# Side-chain substitutions in an antibody Fv against Pseudomonas thioredoxin

## The starting design

The starting design was an antibody Fv modelled against thioredoxin from Pseudomonas. All structures and changes in binding described here were computed, and none was checked experimentally.

Target sequence: MIFTSRGCAACRYARQQLPRLRLPVERLVWIDAQENFGLVQRYEVFQLPALFLVQNGEFFGALHTSLTPADLRQALTEALARAPEELP

Starting Fv: VH: QVQLQQSGPGLVKPSQTLSLTCGISGDSITSDFADWNWLRQSPSRGLEWLGRTYLDEEWENDYAVSMKSRITINPDTSRNQFSLQLNSVTPEDTAVYYCAREQFIVTDNGNELEVVWGRGTLVTVSS VL: QSVLTQPPSASGTPGQRVTISCSGSSSNIGVDNVNWYQQVPGKPPKLLIYYNNNRASGVSDRFSGSKSGTSASLAISGLQSEDEADYYCEALDLRLSDFVFGGGTKLTVL

The two are predicted to dock like this:
Amino acid sequence: MIFTSRGCAACRYARQQLPRLRLPVERLVWIDAQENFGLVQRYEVFQLPALFLVQNGEFFGALHTSLTPADLRQALTEALARAPEELP
Amino acid sequence: QVQLQQSGPGLVKPSQTLSLTCGISGDSITSDFADWNWLRQSPSRGLEWLGRTYLDEEWENDYAVSMKSRITINPDTSRNQFSLQLNSVTPEDTAVYYCAREQFIVTDNGNELEVVWGRGTLVTVSS
Amino acid sequence: QSVLTQPPSASGTPGQRVTISCSGSSSNIGVDNVNWYQQVPGKPPKLLIYYNNNRASGVSDRFSGSKSGTSASLAISGLQSEDEADYYCEALDLRLSDFVFGGGTKLTVL
Repeated sequence: MIFTSRGCAACRYARQQLPRLRLPVERLVWIDAQENFGLVQRYEVFQLPALFLVQNGEFFGALHTSLTPADLRQALTEALARAPEELP
Repeated sequence: QVQLQQSGPGLVKPSQTLSLTCGISGDSITSDFADWNWLRQSPSRGLEWLGRTYLDEEWENDYAVSMKSRITINPDTSRNQFSLQLNSVTPEDTAVYYCAREQFIVTDNGNELEVVWGRGTLVTVSS
Repeated sequence: QSVLTQPPSASGTPGQRVTISCSGSSSNIGVDNVNWYQQVPGKPPKLLIYYNNNRASGVSDRFSGSKSGTSASLAISGLQSEDEADYYCEALDLRLSDFVFGGGTKLTVL
């Protein structure tokens, strides 16, 4: 799950470039933060873009990473090694 | 290094259109993940964002809510510049006007945000 | 009035640490990235801190940013006379779809 806004240059980078990467996830789910402010508050989003990992119906929390391919892959690997969390 | 050169008249009469141009050197207006902004600054209102243009498959514009009815920002790729037009000006539009490029950059070493400002143009709206 | 609230002035002596606050709301600072700008008199603003706590290229490590809840803070350690300037915070407001600025803080080095 990826929260983005129109106002965010890093968000445009993410929308264009992340689909072109081979990441260990099945799909990217995009959430417009301006149109989904209730979810923004529920997930306690405090910067954009905000990345959250969900795998096989389990929630693995937020990813705190740069948007380089290496950092993204590392963050995903580390998140999957942790125990699942409860959905917000 | 990217540099921004502003040009346009410093005096505009009320009810007329304020027109400014921002020339770009050292990079292309079509650079990936770059936003081309207009802002202004006055003693009474401080810094205000007016709007931007950027290329995302097509040229897109975002304008401040307070400005939407009067503002137009246009890219000119052939001249490597972008413009501001503000219609129906009043003395409240007197300010120093800035253009600025914001660009999100990704390298092998991480992410970076660059923001480059023009030198500013004082525009006085007066009879 | 500015959407983000900053103290109009701050002061310190050389070598001290000074902080400048920026207060906003859940629709701006609470959810989106905060940038900080320095403006020396007679010059355009210059980016210091972007996305809450990252230093822009070429900016001294004496400058740092932080954010908690709906408030952000710029800290300047080892205060120097050339730090005398106006400082502005900026964020996107998701309800307005506008970038919003603080009113600015005039820093005086005594």

Numbering runs sequentially along each chain rather than by an antibody scheme. Fv residues are labelled heavy or light, and all others belong to the target.

The heavy chain covered the target helix bearing Ala9, Ala10, Arg12 and Tyr13, together with the loops around Arg6 and Leu67. The light chain lay mainly against the Phe37 helix and the loop from Val45 to Leu48. Each step applied two substitutions to the best design so far and was compared with it, so individual effects could only be inferred.

## Heavy Tyr54→Ile and heavy Phe104→Arg

Predicted affinity was far lower with heavy Tyr54→Ile and Phe104→Arg. Heavy Tyr54 had hydrogen-bonded to Arg6, while heavy Phe104 in CDR-H3 had rested against Ala9, Ala10, Tyr13 and Leu67. The variant could not be placed reliably, so its contacts are unknown, although a charge would plausibly suit that nonpolar patch poorly.

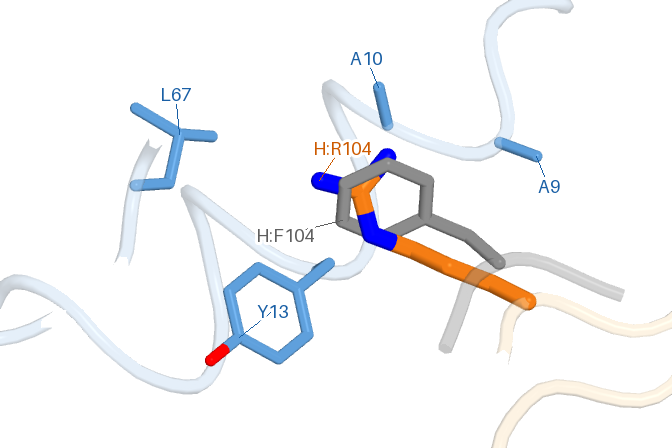
Heavy Phe104→Arg near Ala9, Ala10, Tyr13 and Leu67, with the old side chain gray, the new one orange and target residues blue. Dashes in these pictures mark polar contacts in a single prediction; the description keeps to bonds found in a majority of the models.

## Heavy Tyr54→Leu and light Ser26→Asp

Heavy Tyr54→Leu with light Ser26→Asp was predicted to be neutral. In CDR-H2, the leucine still touched Arg12 but could not hydrogen-bond to Arg6, while the aspartate gained a bond to Gln41. Either the changes offset each other or neither mattered much.

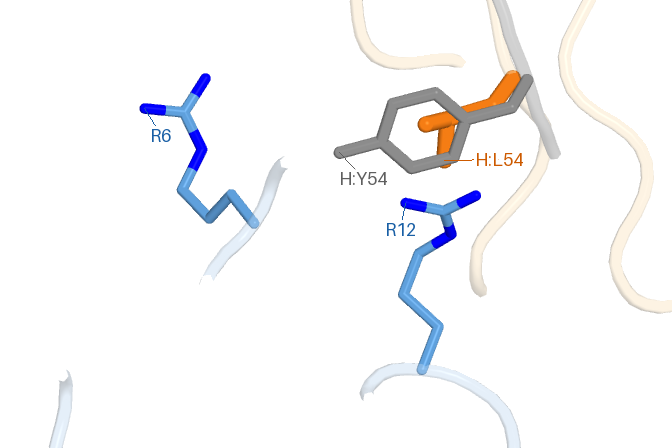
Heavy Tyr54→Leu beside Arg6 and Arg12.

## Heavy Phe33→Leu and heavy Phe104→Gln

The modelled interaction became much weaker with heavy Phe33→Leu and Phe104→Gln. In CDR-H1, heavy Phe33 had spanned Arg12, Tyr13, Gln16 and Gln17, whereas leucine reached only Tyr13. The glutamine retained only Ala9, and heavy Asn111 lost its hydrogen bond to the Leu67 backbone. Smaller side chains apparently could not cover the helix as the rings had.

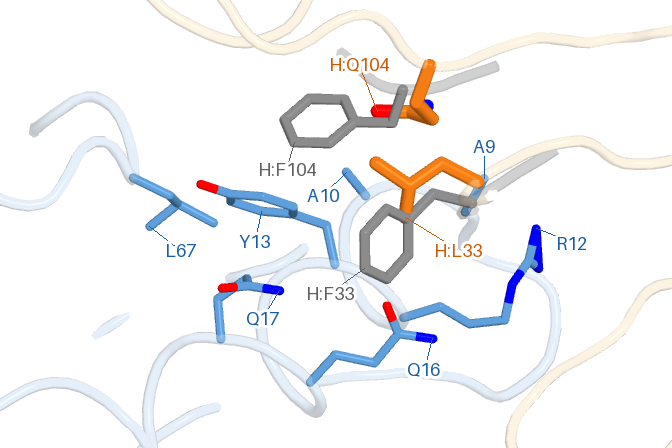
Heavy Phe33→Leu and Phe104→Gln around Ala9, Tyr13, Gln17 and Leu67.

## Heavy Asp35→Thr and light Ser97→Thr

Heavy Asp35→Thr and light Ser97→Thr were predicted to be tolerated, with no clear gain. They removed a salt bridge to Arg12 and a hydrogen bond to Gln34, respectively. Neither seemed essential, though a new bond from the heavy Phe33 backbone to Arg12 may have compensated.

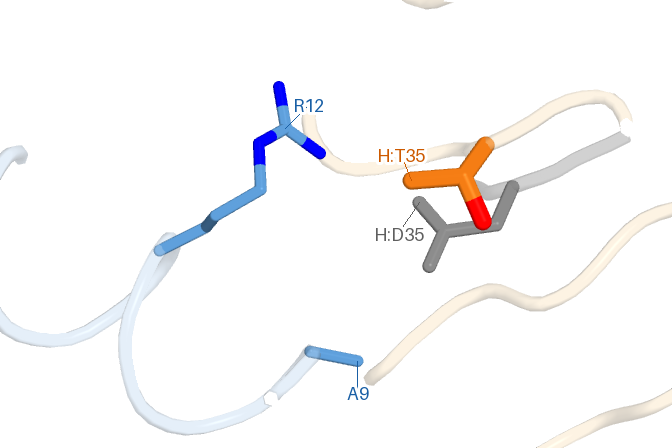
Heavy Asp35→Thr near Ala9 and Arg12.

## Heavy Asp56→His and light Tyr51→Trp

The variant carrying heavy Asp56→His and light Tyr51→Trp was inferior by the score. The histidine lost the aspartate's hydrogen bond to Gln16 and only grazed Arg12. The bulkier tryptophan gave up the tyrosine's contact with Ala10 without finding another.

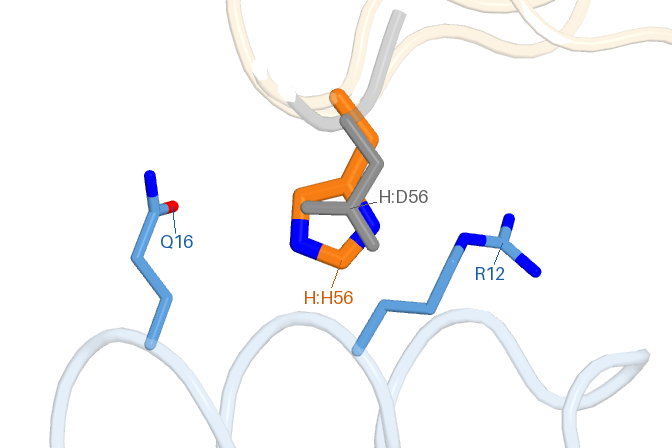
Heavy Asp56→His near Arg12 and Gln16.

## Heavy Asp35→Glu and heavy Asp56→Leu

Heavy Asp35→Glu with Asp56→Leu was predicted to be deleterious. The glutamate preserved the Arg12 salt bridge, but leucine could not hydrogen-bond to Gln16. Both replacements of heavy Asp56 had now accompanied a decline, suggesting that a small acidic residue suited this polar site.

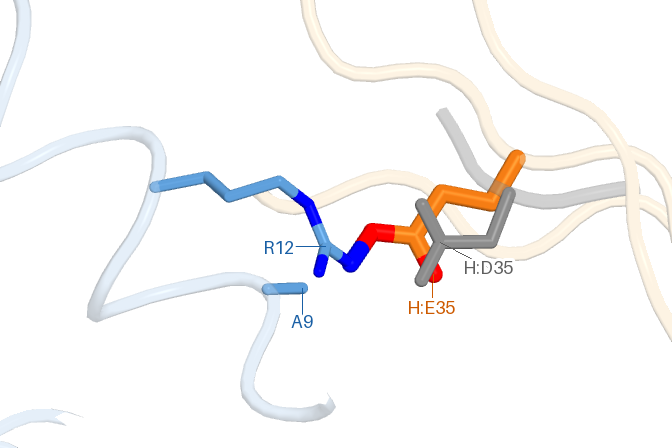
Heavy Asp35→Glu near Ala9 and Arg12.

## Heavy Asn111→Gly and light Val31→Arg

Combining heavy Asn111→Gly with light Val31→Arg was predicted to be severely damaging. The asparagine had bonded to the Leu67 backbone, and the valine had nestled against Val40 and Val45. No dependable arrangement of the complex emerged, leaving both the lost side chain and the long, charged newcomer as possible causes.

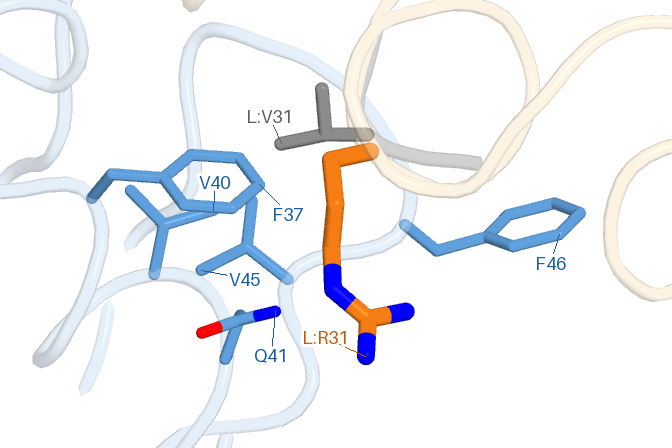
Light Val31→Arg near Phe37, Val40 and Val45.

## Heavy Glu102→Val and heavy Gly110→Ser

Predicted affinity was essentially unchanged by heavy Glu102→Val and Gly110→Ser, and the starting design remained in place. The valine lost a marginal contact with Ala9, and the serine, like the glycine, only brushed Thr68. Both CDR-H3 positions appeared peripheral.

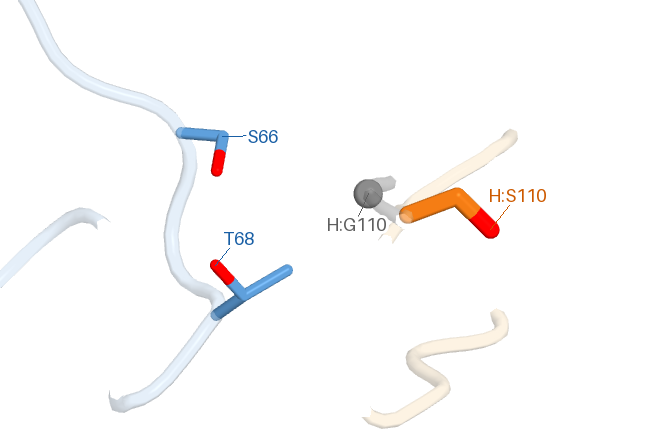
Heavy Gly110→Ser near Ser66 and Thr68.

## Heavy Glu112→Arg and light Gly30→Arg

Heavy Glu112→Arg with light Gly30→Arg was superior by the score and became the best design so far. Heavy residue 112 had no lasting target contact before or after, and light residue 30 only skimmed Val45 and Phe46 in either form. The contacts did not explain the gain.

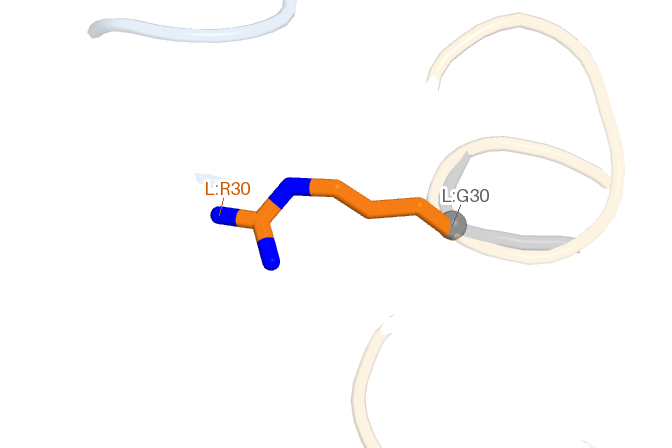
Light Gly30→Arg, with no target residue near enough to be drawn.

## Heavy Phe33→Leu and heavy Asn111→Tyr

With heavy Phe33→Leu and Asn111→Tyr, the modelled interaction became weaker. The leucine held Arg12 and Tyr13 but fell short of Gln16 and Gln17. The tyrosine, perhaps too large for the site, lost both the Ser66 contact and the Leu67 backbone bond.

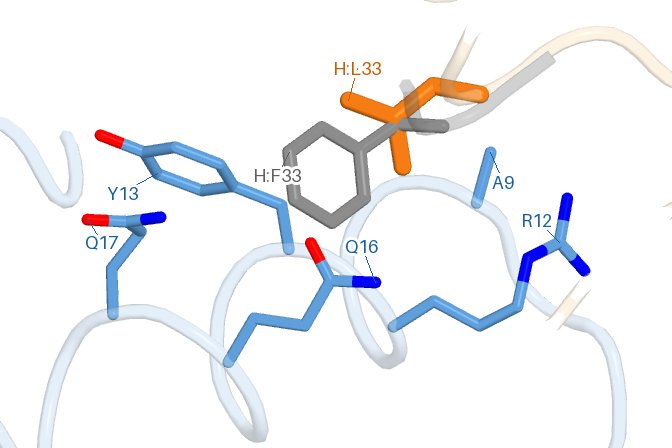
Heavy Phe33→Leu along Arg12, Tyr13, Gln16 and Gln17.

## Heavy Phe33→Tyr and light Leu92→Gln

Heavy Phe33→Tyr and light Leu92→Gln were predicted to be beneficial and were carried forward. The tyrosine kept the ring against Arg12 and Tyr13 and added hydrogen bonds to Gln16 and Gln17, as suits a surface that turns from aromatic to polar. In CDR-L3, the glutamine traded contact with Gly7 for a hydrogen bond to Ser5. Either could have contributed.

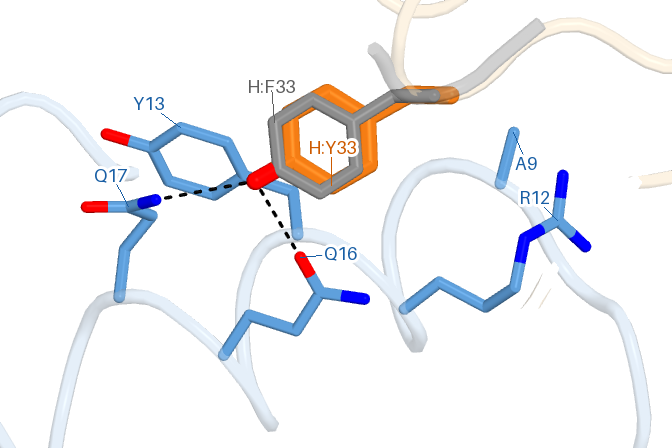
Heavy Phe33→Tyr along Arg12, Tyr13, Gln16 and Gln17.

## Heavy Tyr33→Leu and heavy Phe104→Leu

Heavy Tyr33→Leu together with Phe104→Leu gave a far lower predicted affinity. The first leucine lost both target glutamines, the second no longer reached Leu67, and the heavy Asn111 bond to Leu67 disappeared too. Hydrophobicity alone seemed unable to replace the reach of the rings.

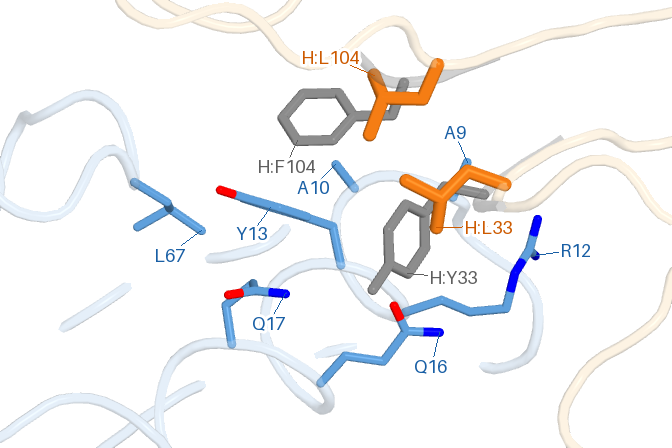
Heavy Tyr33→Leu and Phe104→Leu around Ala10, Tyr13, Gln16 and Leu67.

## Heavy Tyr54→Pro and light Ser27→Pro

The pairing of heavy Tyr54→Pro and light Ser27→Pro was predicted to be neutral and was not retained. The prolines maintained contact with Arg12 and Phe37, respectively. Arg6 lost its bond to the tyrosine and its salt bridges to heavy Glu60 and Asp62, implying that this network contributed little.

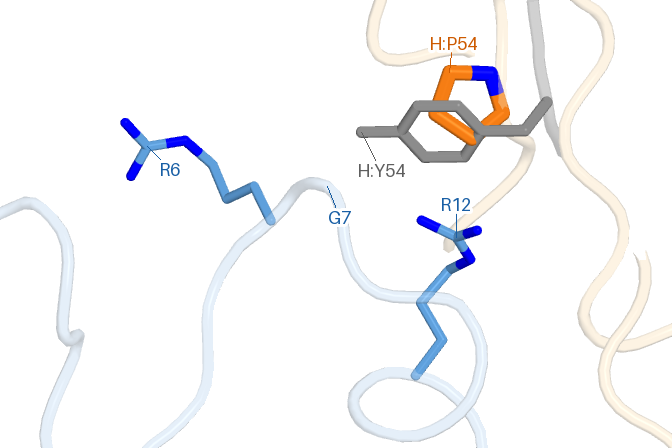
Heavy Tyr54→Pro near Arg6, Gly7 and Arg12.

## Heavy Asp35→Ser and light Asp32→Asn

Heavy Asp35→Ser with light Asp32→Asn was predicted to be advantageous and became the best design so far. A serine hydrogen bond replaced the Arg12 salt bridge, and the heavy Ala34 backbone also bonded to Arg12. The asparagine stayed against Leu48, where shedding a charge may have helped. With the threonine and glutamate results, this suggested that Arg12 needed no acid at heavy position 35.

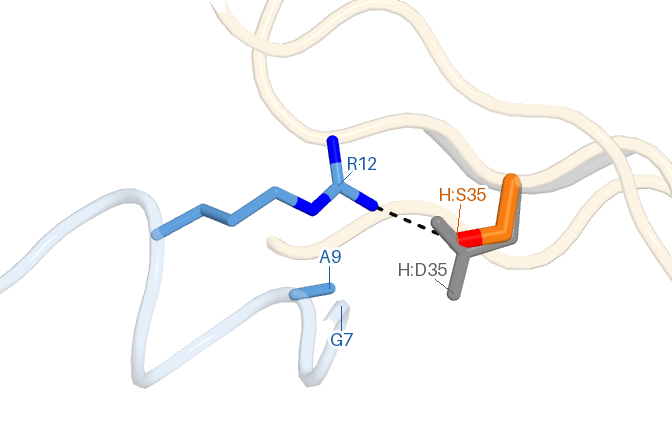
Heavy Asp35→Ser near Gly7, Ala9 and Arg12.

## Heavy Tyr33→Trp and light Asn33→Asp

The modelled interaction weakened greatly after heavy Tyr33→Trp and light Asn33→Asp. The tryptophan touched Tyr13, Gln16 and Gln17 but lost Arg12 and the Gln17 hydrogen bond. The aspartate lost the asparagine's bond to the Leu48 backbone, possibly because a carboxylate cannot donate one.

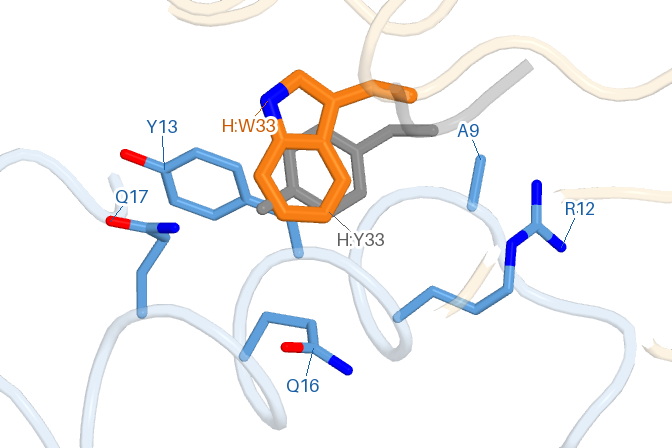
Heavy Tyr33→Trp along Arg12, Tyr13, Gln16 and Gln17.

## Heavy Asn111→Leu and light Arg30→Ile

Heavy Asn111→Leu with light Arg30→Ile proved far inferior by the score. The leucine touched Tyr13, Leu67 and Thr68 but could not form the backbone hydrogen bond, and heavy Phe104 lost Leu67. The isoleucine was as peripheral as the arginine, pointing tentatively to the missing amide.

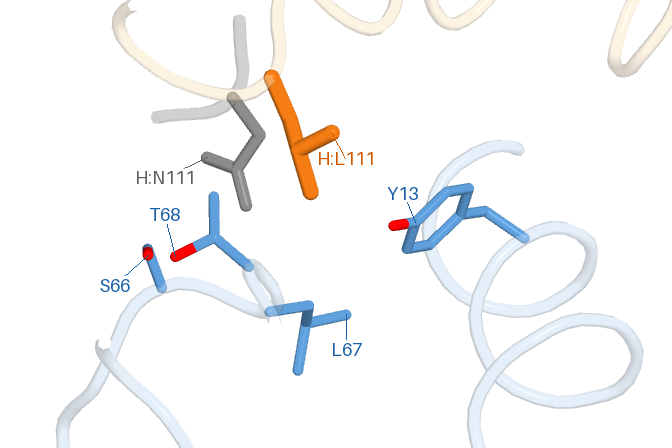
Heavy Asn111→Leu among Tyr13, Ser66, Leu67 and Thr68.

## Heavy Phe104→Ile and light Gln92→Tyr

Heavy Phe104→Ile and light Gln92→Tyr were predicted to be strongly deleterious. Like leucine, isoleucine kept Ala9, Ala10 and Tyr13 but missed Leu67. The tyrosine settled against Gly7, replacing a glutamine that by then only grazed Ser5 and Gln34, while heavy Tyr33 and Ser35 lost their hold on Arg12.

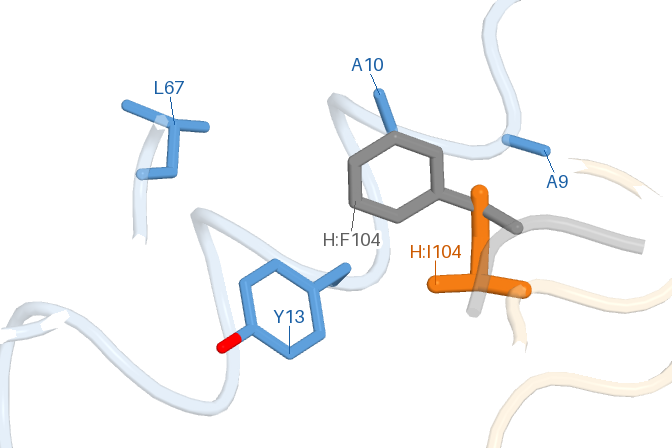
Heavy Phe104→Ile near Ala9, Ala10, Tyr13 and Leu67.

## What this thioredoxin wants from a binder

The best design overall carried heavy Phe33→Tyr, Asp35→Ser and Glu112→Arg, with light Gly30→Arg, Asp32→Asn and Leu92→Gln. Its interface was modelled with confidence, and its predicted affinity was far higher than at the start.

Final Fv: VH: QVQLQQSGPGLVKPSQTLSLTCGISGDSITSDYASWNWLRQSPSRGLEWLGRTYLDEEWENDYAVSMKSRITINPDTSRNQFSLQLNSVTPEDTAVYYCAREQFIVTDNGNRLEVVWGRGTLVTVSS VL: QSVLTQPPSASGTPGQRVTISCSGSSSNIRVNNVNWYQQVPGKPPKLLIYYNNNRASGVSDRFSGSKSGTSASLAISGLQSEDEADYYCEAQDLRLSDFVFGGGTKLTVL

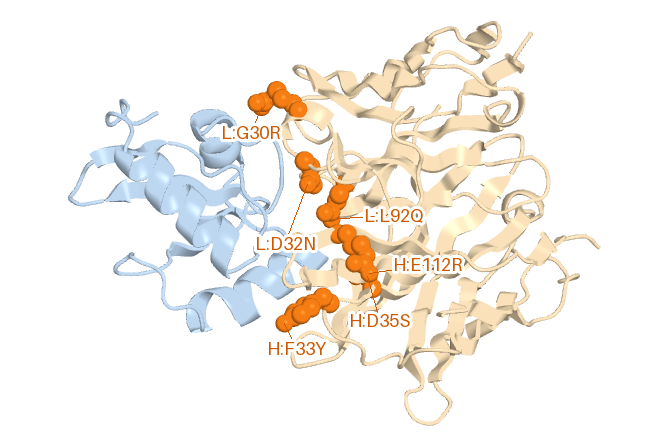
The final complex, with the target pale blue, the Fv pale orange and side chains that differ from the start as orange spheres.

Although no substitution was tested alone, the predictions favored two aromatic anchors around target Tyr13: phenylalanine at heavy 104, reaching from Ala9 to Leu67, and tyrosine at heavy 33, bonding to Gln17. They also favored asparagines at heavy 111 and light 33 to engage the backbone of Leu67 and Leu48. Serine at heavy 35 and aspartate at heavy 56 suited the Arg12 region, as did valine at light 31 the patch around Val40. Heavy 54 accepted leucine or proline, and the Arg6 salt bridges appeared dispensable.

The predictions argued against aliphatic or polar replacements for heavy Phe104, leucine or tryptophan at heavy 33, removal of either backbone-binding amide, and new charges against the target's nonpolar patches.